# Designing an antibody Fv against a TfoX domain protein

The target is a TfoX N-terminal domain-containing protein from Actinomycetes, possibly just one domain of it: MAYDEQLAARVRELVPPGTAETRMFGGLAFMVNTHMALSLSGDGLLVRVDDPEAAAARGAEEMRMGERVMTGFMRVPAAALATDDALAGWVGPAVAEAQATPPKVRKTPKTPRRPKGSDKNG

The starting binder is an antibody Fv: VH: EVQLVQSGAEVKKPGESLKISCRGSGYSFTSYPIGWVRQMPGKGLEWMGIILPRKSFTRYSPSFQGQVTISADKSINTAYLQWSSLKASDTAMYYCARTRERGGGFWNAFAYWGQGTLVTVSS VL: DIQMTQSPSSLSASVGDRVTITCRASQSVSYFLNWYQQKPGKTPKLLIYAASRLESGVPSRFSGSGSGTDFTLTISSLQPEDFATYYCQQSHDGFLISFGQGTKVEIK

Predicted structure:
Amino acid sequence: MAYDEQLAARVRELVPPGTAETRMFGGLAFMVNTHMALSLSGDGLLVRVDDPEAAAARGAEEMRMGERVMTGFMRVPAAALATDDALAGWVGPAVAEAQATPPKVRKTPKTPRRPKGSDKNG
Amino acid sequence: EVQLVQSGAEVKKPGESLKISCRGSGYSFTSYPIGWVRQMPGKGLEWMGIILPRKSFTRYSPSFQGQVTISADKSINTAYLQWSSLKASDTAMYYCARTRERGGGFWNAFAYWGQGTLVTVSS
Amino acid sequence: DIQMTQSPSSLSASVGDRVTITCRASQSVSYFLNWYQQKPGKTPKLLIYAASRLESGVPSRFSGSGSGTDFTLTISSLQPEDFATYYCQQSHDGFLISFGQGTKVEIK
């Protein structure tokens, strides 16, 4: 298993109806307003944050992909997600931050083809 | 101490424009959503819309979309509610309220409220 | 758009009574449901957030319960200062909010 399926089930109980799930890099990402709000990675979460320093004061950790820091995201270890209230305290703000981010607009391809999606104003 | 201080009562005529204000203090203004709530005389609370000043992001109730404009000026920690053309049915108390938690979230509970602005629209 | 329906619209009760107010959502809001008290001529006051969490300074005779579509506010022993109008409010996607129509609690 590339991600904790029990943690995924707990996250599904919290996110709004219609939140899309995408498998990527062996993990599971929860998509809101065309943006990743959070993903399951290892035994914890990678969550979108509005203020990395405030998140760090709450026990979140910097997330790196190799030598690069993932801007706007922080890692929350499994120990910090043990209760449903603790989980919800990380998931809620992450979803809201994605909701408040302008939705991605799919660029028109060189050959004229309409994407199957919708723009969201979020 | 978190405070929301609203502009004073207004007496207006139908067709006039109006912009009322809500000044936040005692917290990081840009980090918390501000909601606007209408209460018509003798009636309940109606959510009008919400703004997150950091992102200049707004969301309106479907009932108020296109009827009002919600905005903020981050340099003076102030949110606004604005009408381009008032109607007599706009006579109400208007509250601003700040969320309990930063960034919004599932628990957009309004823990802090302004004192209200009474708007009276009559010929 | 999520409709919130409170029951009853009003009630009369005596000091010491147990009072129960319900709130029903037109679709699931999980436990993203809050309760407010408003006394005549006053601003609303947050009582309960996240369905069951008491706001700081709120007396323990207030409690909230429920999830999904059905929620309850309970006052275990009504006090004279509890005569007010009570509102539920949901925040389904964090920025799409609606209030119930209110429940007026009057002294018998």
């Amino acid at each position: 298993m590339a991600y904790d399926e029990q943690l995924a089930a707990r996250v599904r109980e919290l996110v709004p109806p219609g939140t899309a799930e995408t498998r990527m890099f062996g993990g599971l990402a929860f998509m809101v307003n065309t943006h990743m709000a959070l993903s399951l990675s290892g035994d914890g979460l990678l969550v979108r944050v509005d203020d990395p320093e405030a998140a760090a004061a709450r026990g979140a950790e910097e997330m790196r992909m190799g030598e690069r820091v993932m801007t706007g995201f922080m890692r929350v270890p499994a120990a910090a997600l043990a209760t449903d209230d603790a989980l919800a305290g990380w998931v809620g703000p992450a979803v809201a931050e994605a909701q408040a981010t302008p939705p991605k607009v799919r660029k028109t391809p060189k050959t004229p083809r309409r994407p199957k999606g919708s723009d969201k104003n979020g | 101490e978190v405070q929301l201080v609203q502009s004073g009562a207004e007496v207006k005529k139908p067709g006039e424009s109006l912009k009322i204000s809500c000044r936040g203090s005692g917290y990081s203004f840009t980090s918390y959503p501000i909601g606007w709530v209408r209460q018509m005389p003798g009636k309940g609370l109606e959510w009008m819309g919400i703004i997150l000043p950091r992102k200049s992001f707004t969301r309106y109730s479907p009932s108020f979309q296109g009827q009002v404009t919600i905005s903020a000026d981050k340099s003076i920690n102030t949110a606004y509610l604005q009408w381009s053309s008032l109607k007599a049915s706009d006579t109400a108390m208007y509250y601003c309220a700040r969320t309990r938690e930063r960034g919004g979230g599932f628990w957009n509970a309004f823990a802090y409220w302004g004192q209200g602005t009474l708007v009276t629209v009559s010929s | 758009d999520i409709q919130m329906t409170q029951s009853p619209s009003s009630l009369s009760a005596s000091v010491g009574d147990r009072v129960t107010i319900t709130c029903r959502a037109s679709q699931s809001v999980s436990y993203f449901l809050n309760w407010y008290q408003q006394k005549p001529g006053k601003t609303p006051k947050l009582l309960i957030y996240a369905a069951s969490r008491l706001e700081s300074g709120v007396p323990s005779r207030f409690s909230g319960s429920g999830s999904g579509t059905d929620f309850t506010l309970t006052i275990s022993s009504l006090q004279p200062e509890d005569f007010a109008t009570y509102y539920c409010q949901q925040s389904h996607d964090g920025f799409l909010i609606s209030f119930g129509q209110g429940t007026k609690v009057e002294i018998k």

Residues are numbered sequentially along each chain, without an antibody numbering scheme. Every structure here is computed, and every effect on binding comes from a calculated interface score rather than an experiment.

The target site has a nonpolar patch, where Leu14 and Pro16 meet the helical residues Ala88, Val91 and Gly92. Further along lie Ala96, Gln99 and Ala100. Negative charge comes from Asp50 and Asp51 in a loop, and from helical Asp85 and Glu97. Each round mutates the baseline, meaning the best design so far.

1. What does heavy-chain Phe106Ile/Trp107Tyr do alongside light-chain Asp93Glu? In CDR-H3, Phe106 covers target Leu14, Pro16, Val91 and Gly92, and Trp107 rests on Ala88 and Gly89. The backbone of Asp93 hydrogen-bonds to target Gln99. Predicted affinity decreases. Isoleucine keeps only Leu14 and Gly92, tyrosine just grazes Ala88, and the hydrogen bond disappears. Thinner coverage of the nonpolar patch probably contributes.

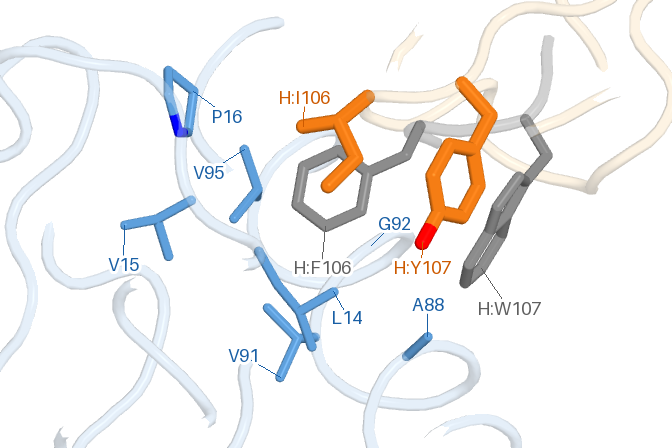
Heavy-chain Phe106Ile/Trp107Tyr, with old side chains in gray, new ones in orange, and target residues including Leu14, Pro16 and Ala88 in blue. The close-ups each come from a single predicted structure, whose polar contacts are dashed; some don't hold up in repeat predictions, and the text doesn't count them.

2. How does heavy-chain Phe57Leu/Gly103Tyr fare with light-chain Phe95Ser? Phe57 leans on target Ala100, Gly103 brushes Asp50 and Ala96, and Phe95 lies across Ala96, Gln99 and Ala100. The variant scores far below the baseline. It has no reliable pose, though serine plausibly gives up helix packing, and tyrosine may crowd the loop.

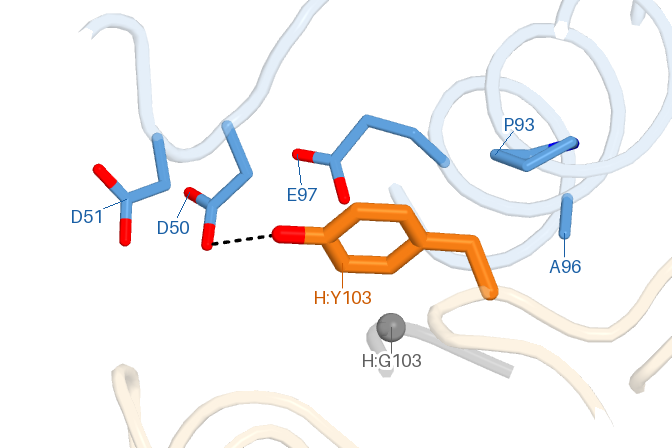
Heavy-chain Gly103Tyr near target Asp50, Pro93 and Ala96.

3. What happens with heavy-chain Leu52Asn/Arg102Phe/Gly103Leu? Arg102 forms salt bridges with target Asp50 and Asp51, while Leu52 skims Ala100 and Gly103 makes only faint contact. The modelled interaction gets much weaker. New contacts are uncertain, but phenylalanine cannot pair with acids, a likely cost.

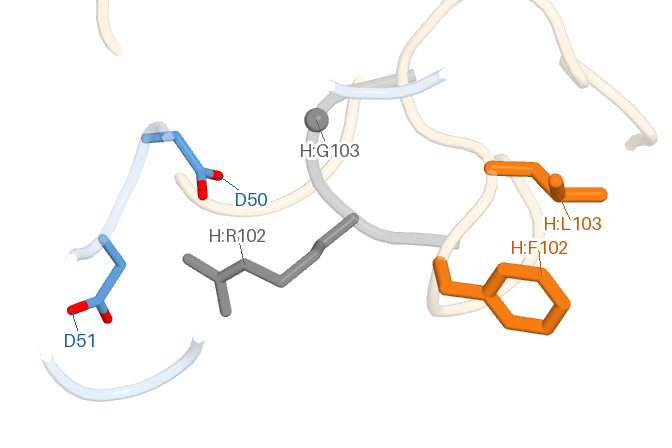
Heavy-chain Arg102Phe/Gly103Leu, overlaid on the baseline pose, by target Asp50 and Asp51.

4. What about heavy-chain Arg102Gln with light-chain Tyr31Phe/Asp93Asn? Arg102 pairs with the target's acidic loop, Asp93 bonds to Gln99, and Tyr31 lightly meets Leu14, Asp84, Asp85 and Ala88. This is a much poorer predicted binder, with no dependable placement. Glutamine is polar but neutral, so lost charge may again matter.

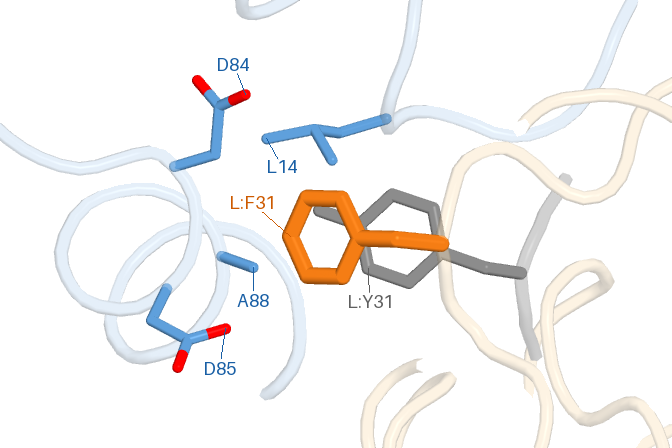
Light-chain Tyr31Phe beside target Leu14, Asp84, Asp85 and Ala88.

5. Where does heavy-chain Phe57Arg/Trp107Tyr plus light-chain Phe32Tyr lead? The original rings sit on nonpolar target surface: Phe57 on Ala100, Trp107 on Ala88 and Gly89, and Phe32 on Leu14. Predicted affinity decreases sharply, and the pose is unresolved. Perhaps these spots offer too little to repay stripping water from a charge or hydroxyl.

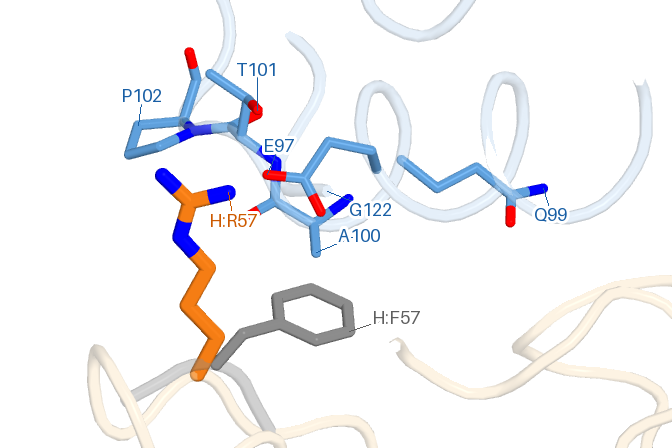
Heavy-chain Phe57Arg, overlaid on the baseline pose, near target Glu97, Gln99 and Ala100.

6. What follows from light-chain Arg53Val/Gly94Asp? Arg53, in CDR-L2, lies against target Asp85 in a salt bridge, and Gly94 just reaches Gln99. The pair is far inferior by the score. No trustworthy pose emerges, but removing a positive charge and adding a negative one probably suits this acidic site badly.

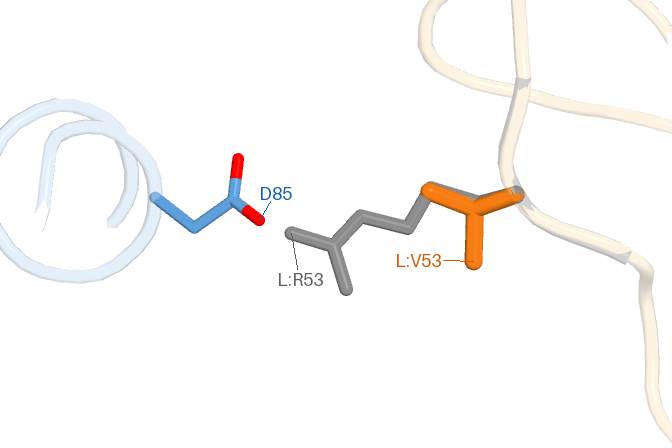
Light-chain Arg53Val, overlaid on the baseline pose, opposite target Asp85.

7. How does heavy-chain Lys55Gly/Arg102Ala/Phe106Arg compare? Lys55 pairs with target Glu97, rests on Ala100 and hydrogen-bonds to Thr101. Arg102 holds the acidic loop, and Phe106 the nonpolar patch. The design scores far below the baseline and cannot be placed reliably. Lost salt bridges and a charge on the nonpolar patch could each be responsible.

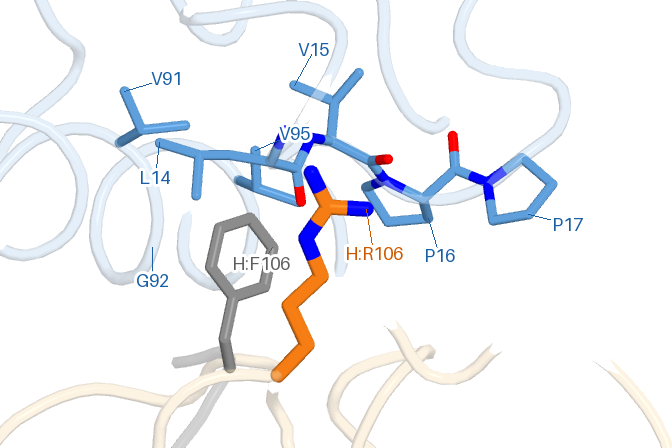
Heavy-chain Phe106Arg, overlaid on the baseline pose, among target Leu14, Pro16 and Val91.

8. What is the effect of heavy-chain Leu52Met/Arg102Ile/Gly104Asp? Leu52 and Gly104 graze target Ala100 and Ala96 respectively, while Arg102 bridges to Asp50 and Asp51. The modelled interaction becomes far weaker, its geometry unclear. CDR-H3 turns more negative, which may put it at odds with the target's aspartates.

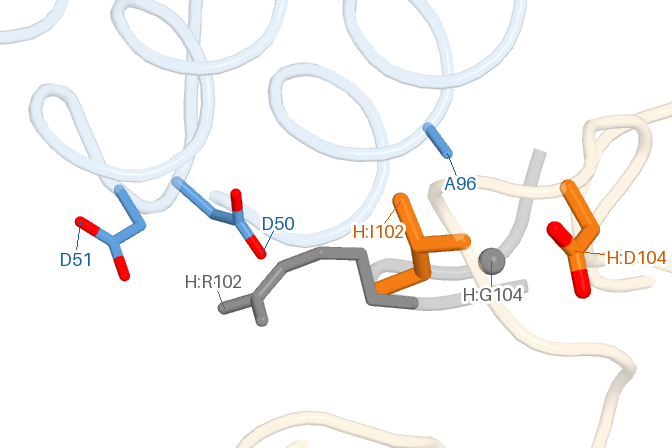
Heavy-chain Arg102Ile/Gly104Asp, overlaid on the baseline pose, with target Asp50, Asp51 and Ala96.

9. What comes of heavy-chain Leu52Met with light-chain Phe95Met? Leu52 hardly meets target Ala100, whereas Phe95, in CDR-L3, covers Ala96, Gln99 and Ala100. The result is a far poorer predicted binder without a settled pose. Both replacements remain nonpolar, so shape may matter: flexible methionine mimics neither a flat ring nor branched leucine exactly.

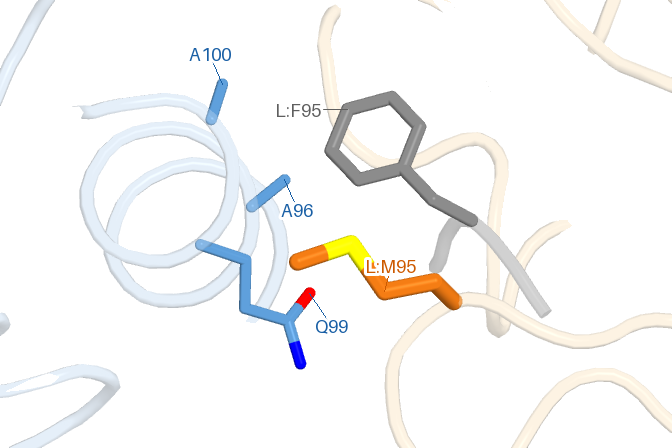
Light-chain Phe95Met beside target Ala96, Gln99 and Ala100.

10. How about heavy-chain Leu52Met/Arg59Asp with light-chain Asp93Pro? Leu52 skims target Ala100, Arg59 has no lasting contact, and the Asp93 backbone bonds to Gln99. Predicted affinity falls steeply, leaving no contacts to trust. Proline restricts the backbone and lacks an amide hydrogen, so it might disturb that bond, though the other mutations are suspects too.

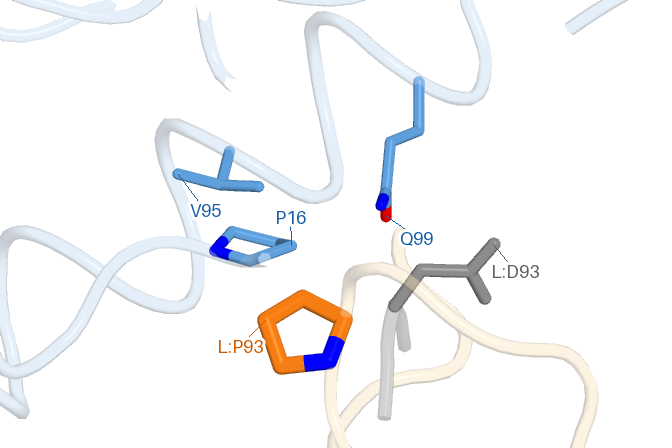
Light-chain Asp93Pro, overlaid on the baseline pose, near target Pro16, Val95 and Gln99.

11. What does heavy-chain Trp107Phe do with light-chain Leu96Gly? Trp107 rests on target Ala88 and Gly89, and Leu96 makes no consistent contact. This design scores above the baseline, and both mutations carry forward. Phe107 keeps the same partners, while neighboring Phe106 gains target Ala88. A compact, wholly nonpolar ring may let CDR-H3 settle against the helix. Gly96 has no steady contact either, so contacts cannot explain any part it plays.

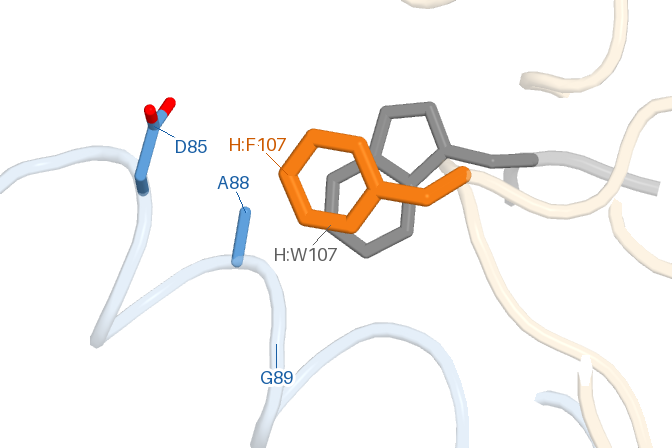
Heavy-chain Trp107Phe beside target Asp85, Ala88 and Gly89.

12. How does heavy-chain Gly104Phe fare with light-chain Ser30Thr/Phe95Glu? Gly104 brushes target Pro93 and Ala96, and Ser30 brushes Glu13 and Leu14. Phe95 covers Ala96, Gln99 and Ala100, its backbone now bonding to Gln99. The variant is greatly inferior by the score, and its pose is uncertain. Bulk close to the helix, or an acid against alanines, could account for this.

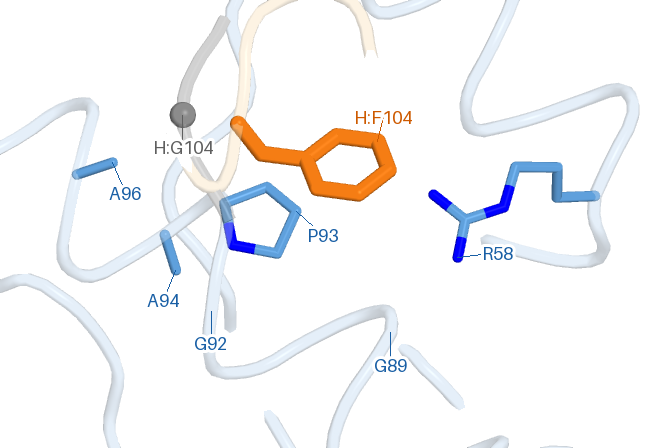
Heavy-chain Gly104Phe, overlaid on the baseline pose, near target Gly92, Pro93 and Ala96.

13. What happens with heavy-chain Lys55Arg/Phe57Arg? In CDR-H2, Lys55 engages target Glu97, Ala100 and Thr101, and Phe57 lies on Gln99 and Ala100. The modelled interaction weakens greatly, with no convincing placement. Extra positive charge is apparently not enough, perhaps because arginine's broad, charged tip fits poorly near Ala100.

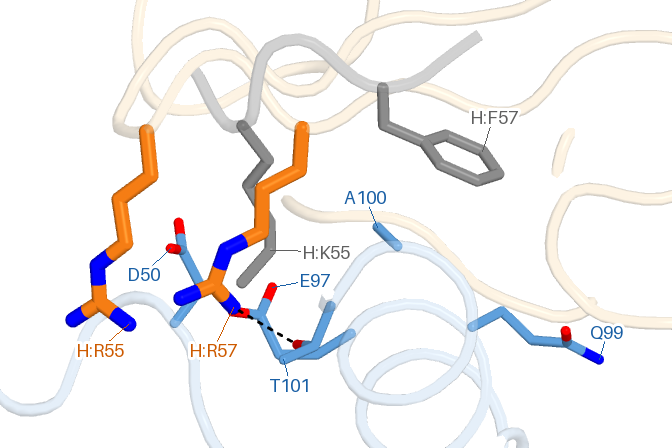
Heavy-chain Lys55Arg/Phe57Arg with target Glu97, Gln99, Ala100 and Thr101.

14. Where does heavy-chain Phe57Leu/Arg59His plus light-chain Ser30Ala lead? Phe57 lies on target Gln99 and Ala100, Arg59 grazes Gln99, and Ser30 skims Glu13 and Leu14. Predicted affinity increases, and this becomes the baseline. Leu57 fits against Glu97 and Ala100, His59 settles on Gln99, and Ala30 has no stable contact. Elsewhere in the heavy chain, Leu52 gains target Asp50, Arg54 trades its Glu97 salt bridge for one with Asp51, and Lys55 loses its Ala100 packing and Thr101 hydrogen bond. CDR-H2 seems to reseat, though no single mutation can be credited. Since Phe57Leu is tolerated here, its companions look more suspect in round 2.

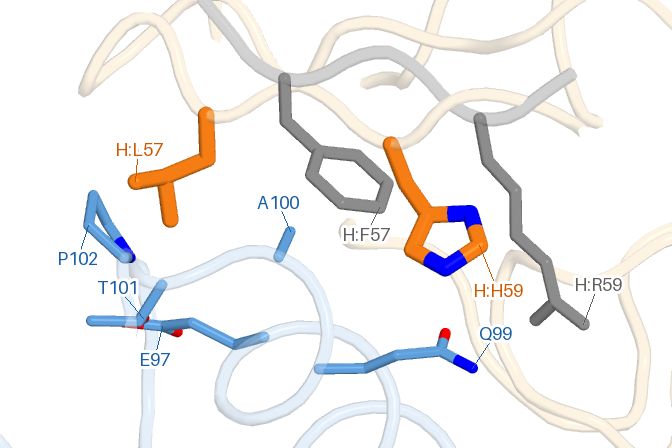
Heavy-chain Phe57Leu/Arg59His with target Glu97, Gln99 and Ala100.

15. What follows from heavy-chain His59Arg/Gly103Tyr/Phe106Leu? His59 rests on target Gln99, Gly103 has no persistent contact, and Phe106 spans Leu14, Pro16, Ala88, Val91 and Gly92. This is a much poorer predicted binder, lacking a clear pose. Leucine may underfill the patch, as isoleucine seemed to, although the other mutations could also contribute.

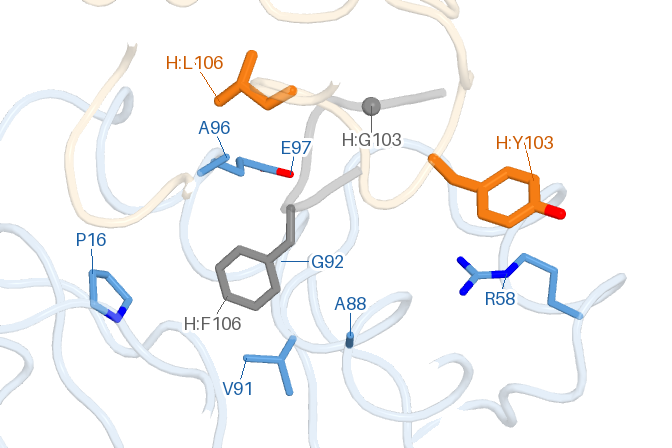
Heavy-chain Gly103Tyr/Phe106Leu, overlaid on the baseline pose, near target Pro16, Val91, Gly92 and Ala96.

16. What about heavy-chain Lys55Asn with light-chain Gly94His? Lys55 forms a salt bridge with target Glu97, and Gly94 lightly meets Ala96 and Gln99. The pair scores far below the baseline, with no dependable geometry. Neutral asparagine cannot keep the bridge, and histidine may crowd CDR-L3.

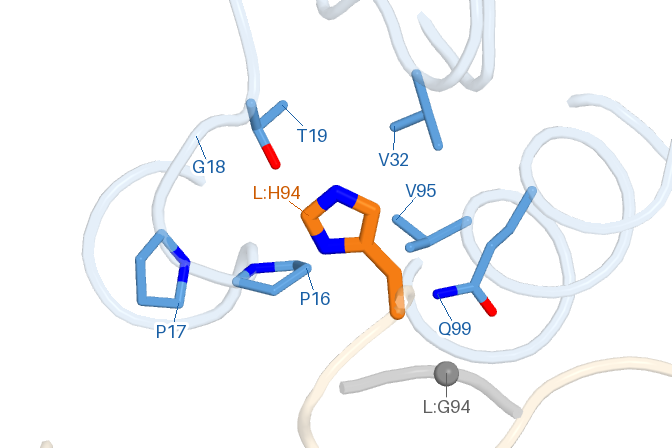
Light-chain Gly94His, overlaid on the baseline pose, near target Pro16, Pro17 and Gln99.

The best design comes from round 14 and carries heavy-chain Phe57Leu/Arg59His/Trp107Phe with light-chain Ser30Ala/Leu96Gly. It is a far better predicted binder than the start, although confidence in its modelled interface is only moderate.

Its sequence is: VH: EVQLVQSGAEVKKPGESLKISCRGSGYSFTSYPIGWVRQMPGKGLEWMGIILPRKSLTHYSPSFQGQVTISADKSINTAYLQWSSLKASDTAMYYCARTRERGGGFFNAFAYWGQGTLVTVSS VL: DIQMTQSPSSLSASVGDRVTITCRASQSVAYFLNWYQQKPGKTPKLLIYAASRLESGVPSRFSGSGSGTDFTLTISSLQPEDFATYYCQQSHDGFGISFGQGTKVEIK

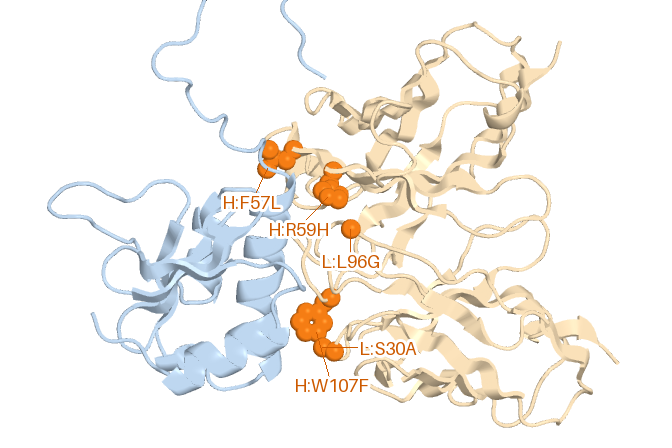
The whole final complex, with the target pale blue, the binder pale orange, and side chains that differ from the start as orange spheres.

What does this target want? The predictions favor nonpolar rings on its nonpolar surface: heavy-chain Phe106 across the Leu14 patch, heavy-chain Phe107 and light-chain Phe32 by Ala88, and light-chain Phe95 on Ala96 and Ala100. Heavy-chain Leu57 and His59 suit the stretch from target Glu97 to Ala100, while the CDR-L3 backbone hydrogen-bonds to Gln99.

They also favor positive charges matched to the target's acids: heavy-chain Arg54 and Arg102 at the loop bearing Asp50 and Asp51, heavy-chain Lys55 at Glu97, and light-chain Arg53 at Asp85.

The predictions argue against removing those charges, replacing heavy-chain Phe106 or light-chain Phe95, and putting arginine at heavy-chain 57 or tyrosine at 107. They also disfavor enlarging the glycines at heavy-chain 103 and 104 or light-chain 94. Because every round combines mutations, each of these preferences remains an inference.